# Reading a nanobody interface on a Bacillus fibronectin type III domain

The target is a fibronectin type III domain-containing protein from Bacillus, and the sequence here may be just one domain of it. The binder is a 113-residue nanobody.

Target sequence: MVHPAHLLPSAPQNLAYTATVDSVTVTWDPVDGATSYNVYRGVDKVFSETVTTPTYTATGLSADTQLTINVTAVNAAGESPMSEIVTRTAAS

Starting nanobody: DVQLQASGGGSVQAGGSLRLSCVASQNISNLIQIGWYRQVPGSQRERVALIINGLTNYAGSVEGRFTISRDNAKNSIYLQMNNLKPEDSAVYYCRALDDSPYWGQGTQVTVSS

Predicted starting complex, target first:
Amino acid sequence: MVHPAHLLPSAPQNLAYTATVDSVTVTWDPVDGATSYNVYRGVDKVFSETVTTPTYTATGLSADTQLTINVTAVNAAGESPMSEIVTRTAAS
Amino acid sequence: DVQLQASGGGSVQAGGSLRLSCVASQNISNLIQIGWYRQVPGSQRERVALIINGLTNYAGSVEGRFTISRDNAKNSIYLQMNNLKPEDSAVYYCRALDDSPYWGQGTQVTVSS
Repeated sequence: MVHPAHLLPSAPQNLAYTATVDSVTVTWDPVDGATSYNVYRGVDKVFSETVTTPTYTATGLSADTQLTINVTAVNAAGESPMSEIVTRTAAS
Repeated sequence: DVQLQASGGGSVQAGGSLRLSCVASQNISNLIQIGWYRQVPGSQRERVALIINGLTNYAGSVEGRFTISRDNAKNSIYLQMNNLKPEDSAVYYCRALDDSPYWGQGTQVTVSS
């Protein structure tokens, strides 16, 4: 059976989040073969951080404020397509 | 490794209530995520209720009817299911997530009309 290590990873699935008035925490299912994940913020999808666990927290946010988050999985072959979740901090 | 044991499933009529329990083999206070999923035969497991960073997340279909809670002293989570509907019938699984997912054995919930 051939299992080519050069295949790109699958996009992260089952994104979910919780929020406080000034933070959001996103989780996703681990992606088989991924060594890390890249996180992008905002509607312009600006790179924010590389993480090695299937979670990301944005802090210092204003209350009742929308933040779009995109996540990719990374392996030796490259980076997956983005998976998007729209979050919103809690109202004060 | 986290070992999980789920219990509390059963049969009820629509409008009834059940309470599921899940006991973890070790401390659950620092996990990335812990909660409940469910599965109907032939479908993928779907999110029901999660605790993420000490806060709760519910699937839209159960919000207002189900309540997840945690007792860290007993290494346990619970799912109080009220106003049950036939579409809630499924095998319910508890799940813990750190750097890897750990699944409990399922407990069957059957809601008859």

The site combines a threonine-rich face of β-strands (A16 to A19, T25, T27 and T55) with nearby loops carrying D29, P30 and P54. The nanobody's CDR2 loop lies along the strands, CDR1 sits by T27, P54 and T55, and CDR3 meets D29 and the prolines. Residues are numbered sequentially along each chain, without an antibody numbering scheme.

Each variant makes its swaps on the running best and is compared with it. All structures and binding outcomes here are computed, and none has been tested experimentally.

## 1. Hypothetically, would D99N make the nanobody worse or better at binding?

Better, the prediction says. The binder's D99, in CDR3, only grazes the target's P30, and asparagine adds just a light touch on T53. Such faint contacts explain little, but shedding a negative charge near the loop bearing the target's acidic D29 may help. D99N joins the running best.

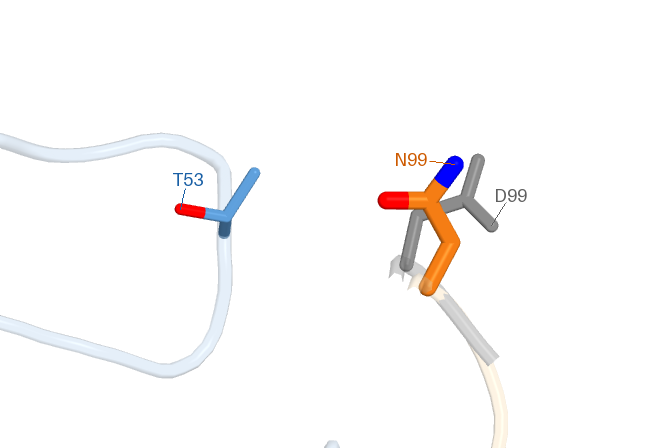
D99N near the target's T53, with the old side chain in gray, the new one in orange and target residues in blue. In every panel, a dashed line is a polar contact in that particular model; some don't hold up in repeat predictions, and the text doesn't count them.

## 2. Does I52P hurt predicted binding?

Yes, badly. The binder's I52, in CDR2, lies against the target's A16, Y17, T18, T25 and T27, and makes a backbone hydrogen bond to T18. With proline, the nanobody has no reliable modeled placement. Proline restricts the backbone, lacks an amide hydrogen and has less reach, so it probably disrupts both the bond and the packing. I52 stays.

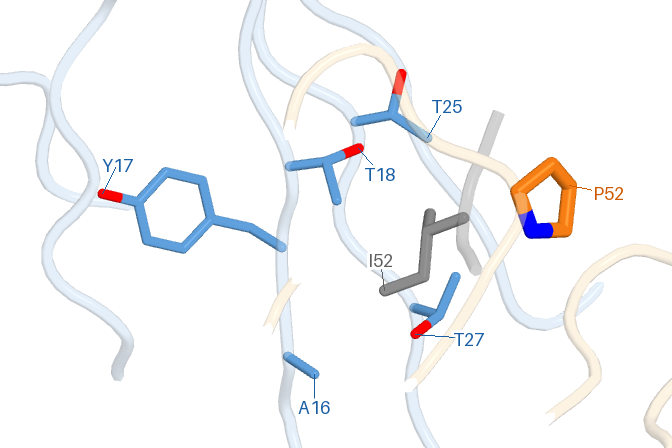
I52P, laid onto the earlier design's pose, with the target's A16, Y17, T18, T25 and T27.

## 3. Which direction does predicted binding move with L55Q?

Nowhere; it stays about flat. In CDR2, the binder's L55 rests on the target's T18 and A19, while glutamine rests on T18 and T20. A polar side chain serving as well as leucine suggests a partly exposed, undemanding spot. The running best keeps L55.

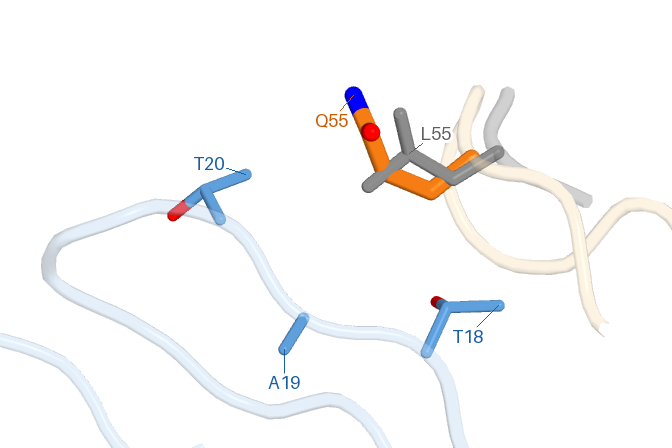
L55Q beside the target's T18, A19 and T20.

## 4. Is the P101V variant predicted to bind more tightly than the running best?

Yes, more tightly. Proline and valine at this CDR3 position both lean on the target's P30, and the binder's L97 actually loses its contact with P54. The contacts don't account for the gain, though valine may fit the P30 ring better or let the loop relax. P101V is carried forward.

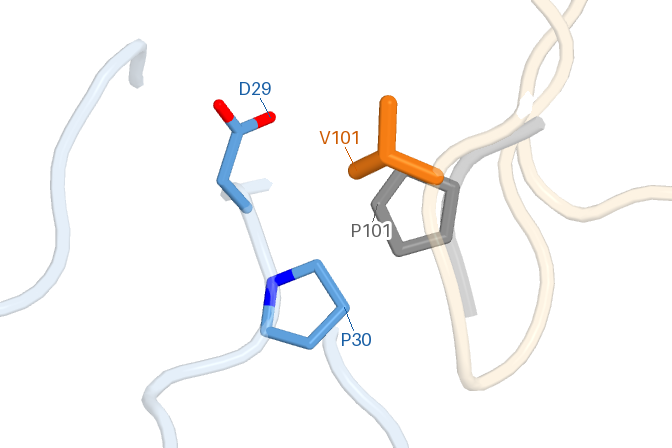
P101V next to the target's D29 and P30.

## 5. Would N57G be expected to make binding worse or better?

Worse. The binder's N57, in CDR2, hydrogen-bonds to the backbone of the target's Y17, whereas glycine merely brushes T18. Elsewhere, the binder's R47 gains hydrogen bonds to N14 and the L15 backbone, and its L55 reaches A19. These apparently cannot make up for having no side chain against the strand. N57 stays.

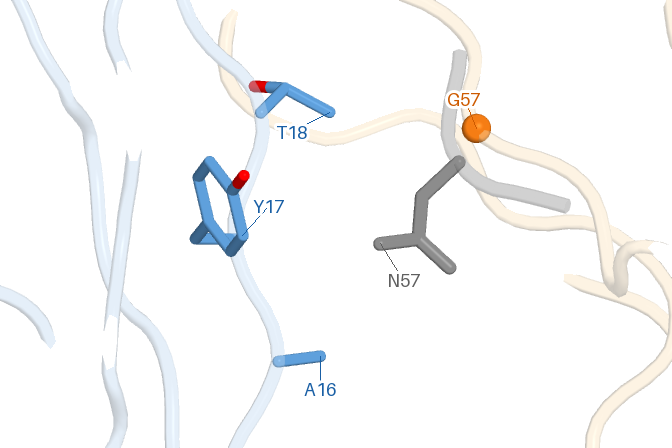
N57G alongside the target's A16, Y17 and T18.

## 6. Do L50G and L97F together hurt predicted binding?

Yes, severely. Beforehand, the binder's L50 in CDR2 just reaches the target's A16, and its L97 in CDR3 sits against P30. Afterward, the modeling cannot settle on a bound arrangement. Glycine may remove support for CDR2, or phenylalanine may crowd the target's loop, but the pair can't be separated. Neither swap is kept.

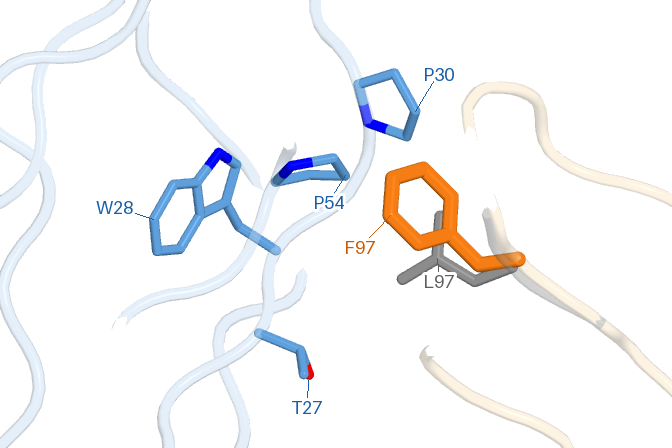
L97F, laid onto the earlier design's pose, with the target's T27, W28, P30 and P54.

## 7. Which way does L97M move computed binding?

It hardly moves. The binder's leucine touches the target's P30, and the longer, more flexible methionine extends to W28 and P54 as well. The wider reach brings no clear benefit, which suggests that covering P30 already does most of the job. L97 remains.

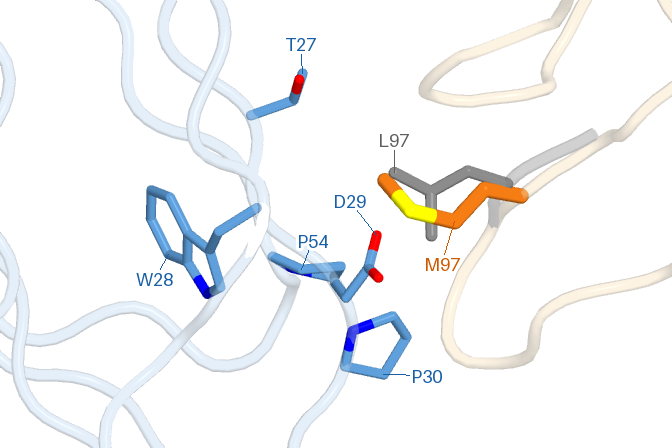
L97M among the target's T27, W28, D29, P30 and P54.

## 8. Is the variant with L55V and N57M predicted to bind more tightly than the running best?

No, about as tightly. Valine at binder position 55 keeps leucine's contact with the target's T18. Methionine at 57 gives up the hydrogen bond to Y17 and settles against T18, while the binder's R47 bonds to N14.

So the Y17 bond is not indispensable. Methionine's packing may compensate in a way glycine cannot, although the accompanying L55V blurs the comparison. The running best is unchanged.

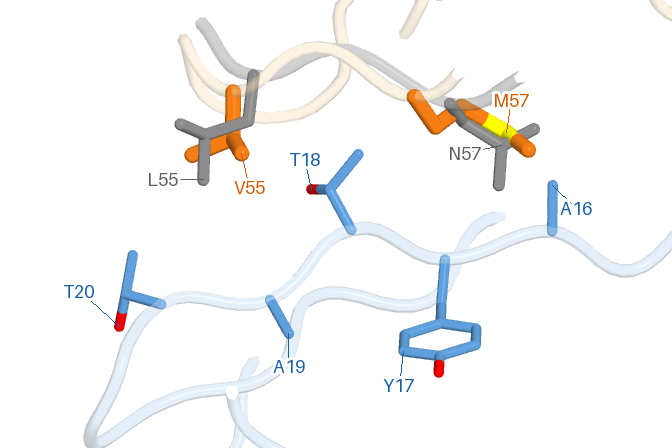
L55V and N57M along the target's A16 to T20.

## 9. Hypothetically, would N53S make the nanobody worse or better at binding?

Neither, by prediction. The binder's N53, in CDR2, both hydrogen-bonds to the target's T25 and rests against it, while the shorter serine only skims it. Perhaps that bond is worth little more than the bonds both residues could make with water. N53 is retained.

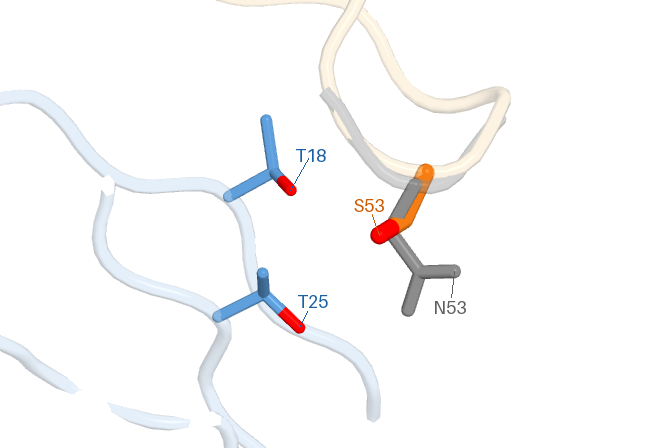
N53S near the target's T18 and T25.

## 10. Does L50M hurt modeled binding?

Yes, it hurts. The binder's L50 makes only glancing contact with the target's A16, and methionine presses against it more fully, so contact alone would suggest the opposite result. Leucine's branched shape may support the neighboring CDR2 residues better. L50 stays.

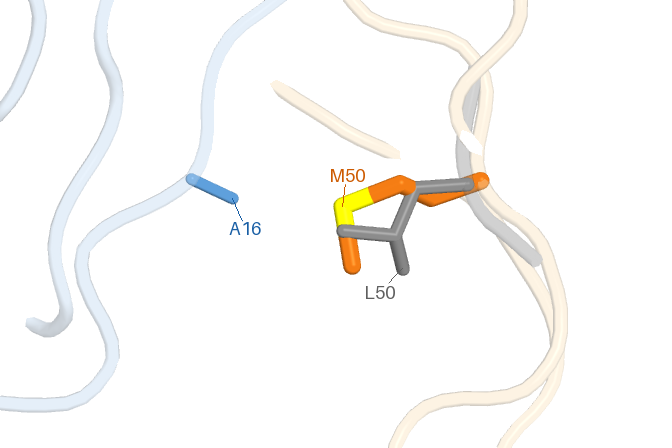
L50M beside the target's A16.

## 11. Which direction does predicted binding move with D98G?

It stays roughly level. The binder's D98, in CDR3, lightly touches the target's P30 and P54, and glycine makes no consistent contact. This side chain seems to contribute little. Unlike at position 99, removing the charge brings no evident gain, and D98 remains.

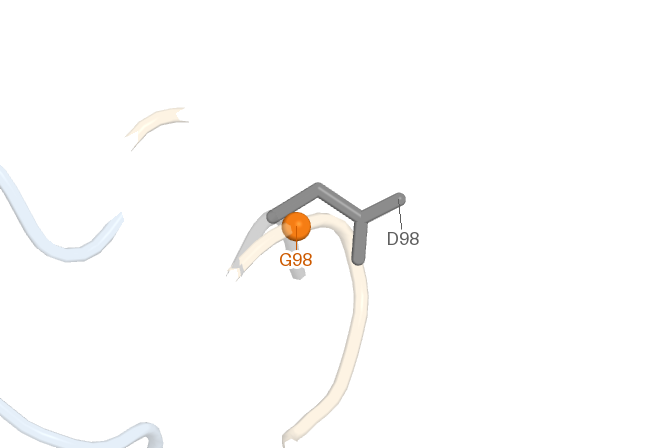
D98G, with no target residue close enough to be drawn.

## 12. Is the variant with I32L and V101L expected to bind more tightly than the running best?

Yes, more tightly. In CDR1, the binder's I32 contacts the target's T27, P54 and T55, and leucine keeps P54 and T55 while letting go of T27. In CDR3, leucine at 101 stretches beyond valine to cover D29 as well as P30. The binder's L97 also picks up T27 and P54.

The aliphatic side chains plausibly fit together better around the target's prolines, but neither swap can be credited alone. Both enter the running best.

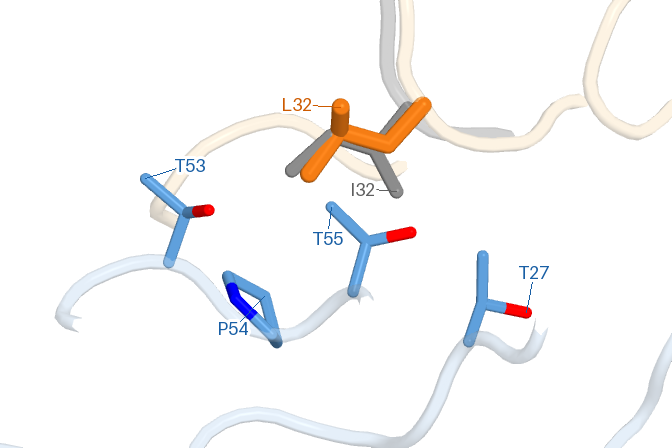
I32L with the target's T27, T53, P54 and T55.

## 13. Would D98S be expected to make binding worse or better?

Neither. Aspartate and serine at this binder position both just graze the target's P54. Together with the glycine result, this suggests that position 98 is too peripheral for its charge to matter much. The running best keeps D98.

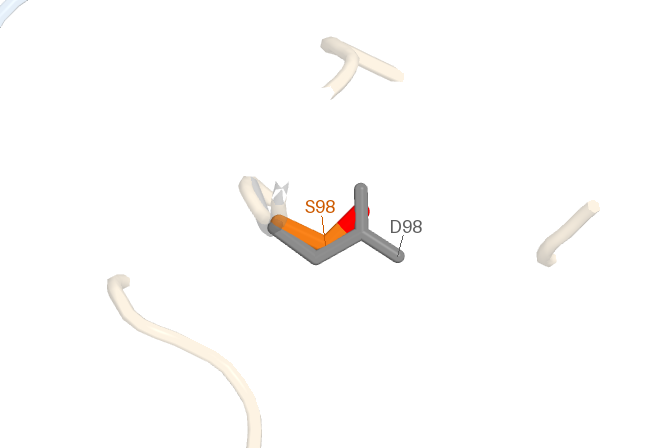
D98S, with no target residue near enough to appear.

## 14. Does N99S hurt predicted binding?

No, it is essentially unchanged. The binder's N99 now brushes the target's P30, T53 and P54, and serine brushes only the prolines. This fits the idea that the earlier gain comes from losing aspartate's charge, with no special need for asparagine. N99 stays.

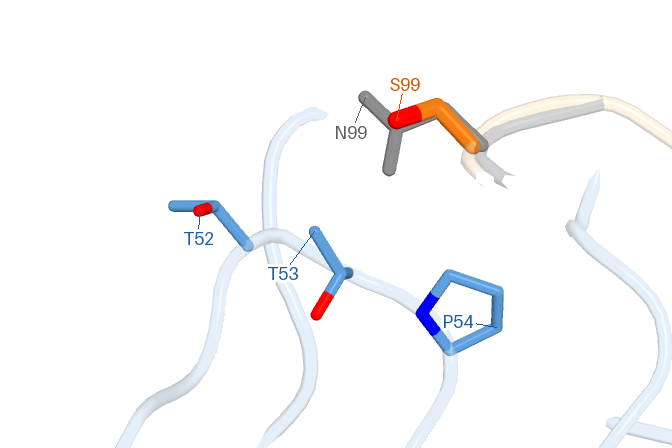
N99S near the target's T52, T53 and P54.

## 15. Which way does computed binding move with R95N?

Sharply downward. The binder's R95, in CDR3, forms a salt bridge with the target's D29. Asparagine, shorter and uncharged, holds no lasting contact with the target. The binder's framework residue Y37 also loses its contact with N14, while L55 gains one with A19. The salt bridge very likely anchors this end of the interface, and R95 stays.

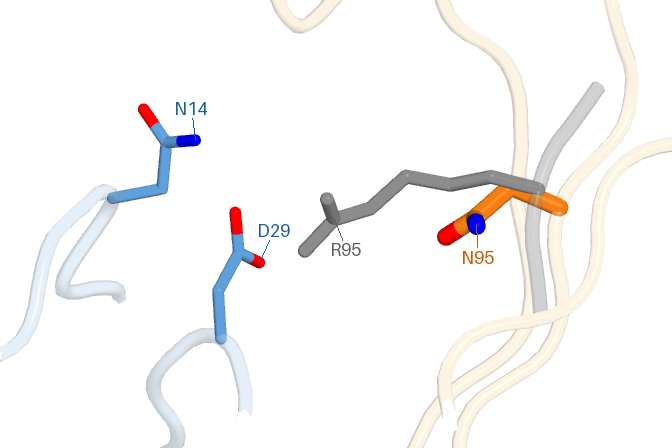
R95N with the target's N14 and D29.

## 16. Is the L97V variant predicted to bind more tightly than the running best?

No, about equally. The binder's L97 spans the target's T27, P30 and P54, and the smaller valine keeps only P30. Leucine, methionine and valine all reach that ring and fare alike, which points to P30 as the useful contact here. L97 is kept.

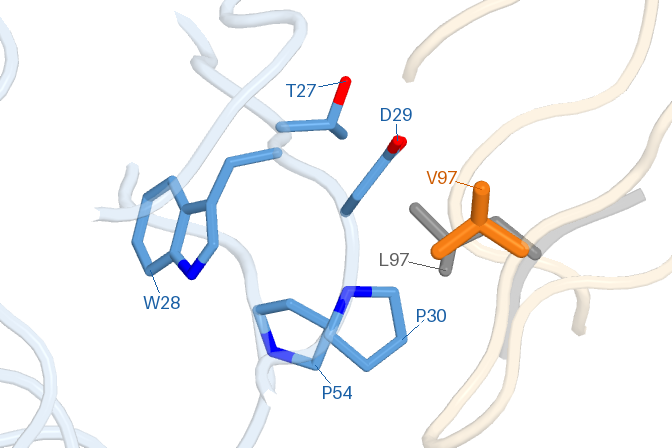
L97V among the target's T27, W28, D29, P30 and P54.

## 17. Hypothetically, would N99T make the nanobody worse or better at binding?

Neither, in the modeling. Threonine at binder position 99 makes the same faint contacts as asparagine, with the target's P30, T53 and P54. Small, neutral polar residues appear interchangeable here, so N99 remains.

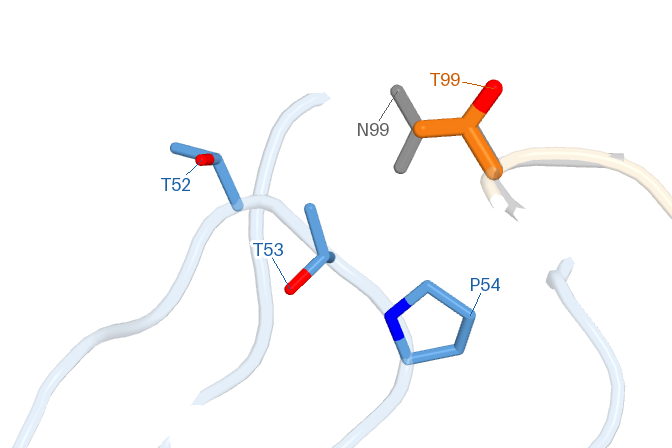
N99T beside the target's T52, T53 and P54.

## 18. Does S100F hurt predicted binding?

No, it stays much the same. The binder's S100, in CDR3, only skims the target's P30, and so does the far larger phenylalanine. Aromatic rings can stack well against proline, but this one probably isn't positioned to do so. S100 stays.

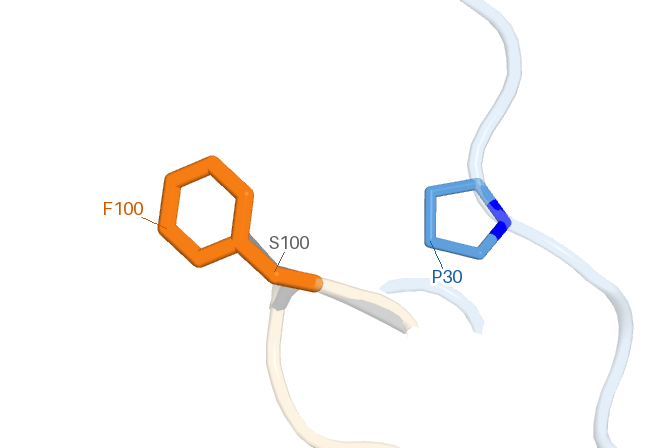
S100F near the target's P30.

## What this target wants from a binder

The best design overall comes from variant 12 and differs from the start by I32L, D99N and P101L. It is predicted to bind far better than the starting nanobody, with a confidently modeled interface.

Final nanobody: DVQLQASGGGSVQAGGSLRLSCVASQNISNLLQIGWYRQVPGSQRERVALIINGLTNYAGSVEGRFTISRDNAKNSIYLQMNNLKPEDSAVYYCRALDNSLYWGQGTQVTVSS

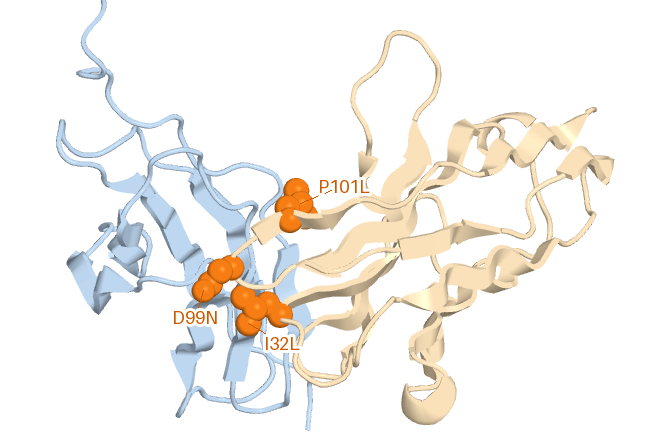
The whole final complex, with the target in pale blue, the binder in pale orange and the side chains that differ from the start as orange spheres.

The predictions favor two anchors. One is a long, positively charged side chain at binder position 95, where arginine pairs with the target's D29. The other is a branched hydrophobic residue at 52, where isoleucine lies across the strands and bonds through its backbone to T18. Nearby, leucine is preferred at 50, and 57 seems to need a side chain that reaches the strand, by hydrogen bonding or possibly by packing. The binder's Q33 bonds to T27 in both the starting and final designs, but its importance is untested.

Around the target's P30 and P54, the predictions favor aliphatic side chains at binder positions 32, 97 and 101, all leucine in the best design, and a small neutral polar residue at 99. Positions 53, 55, 98 and 100 tolerate the swaps tried without gaining from them.

The changes predicted to be costly are asparagine at 95, proline at 52, glycine at 57, methionine at 50, and glycine at 50 combined with phenylalanine at 97. Aspartate at 99 and proline at 101 are also best avoided. Extra contact is not enough by itself: the modeled gains all come from variants that adjust charge or aliphatic fit near the target's D29, P30 and P54 while leaving both anchors in place.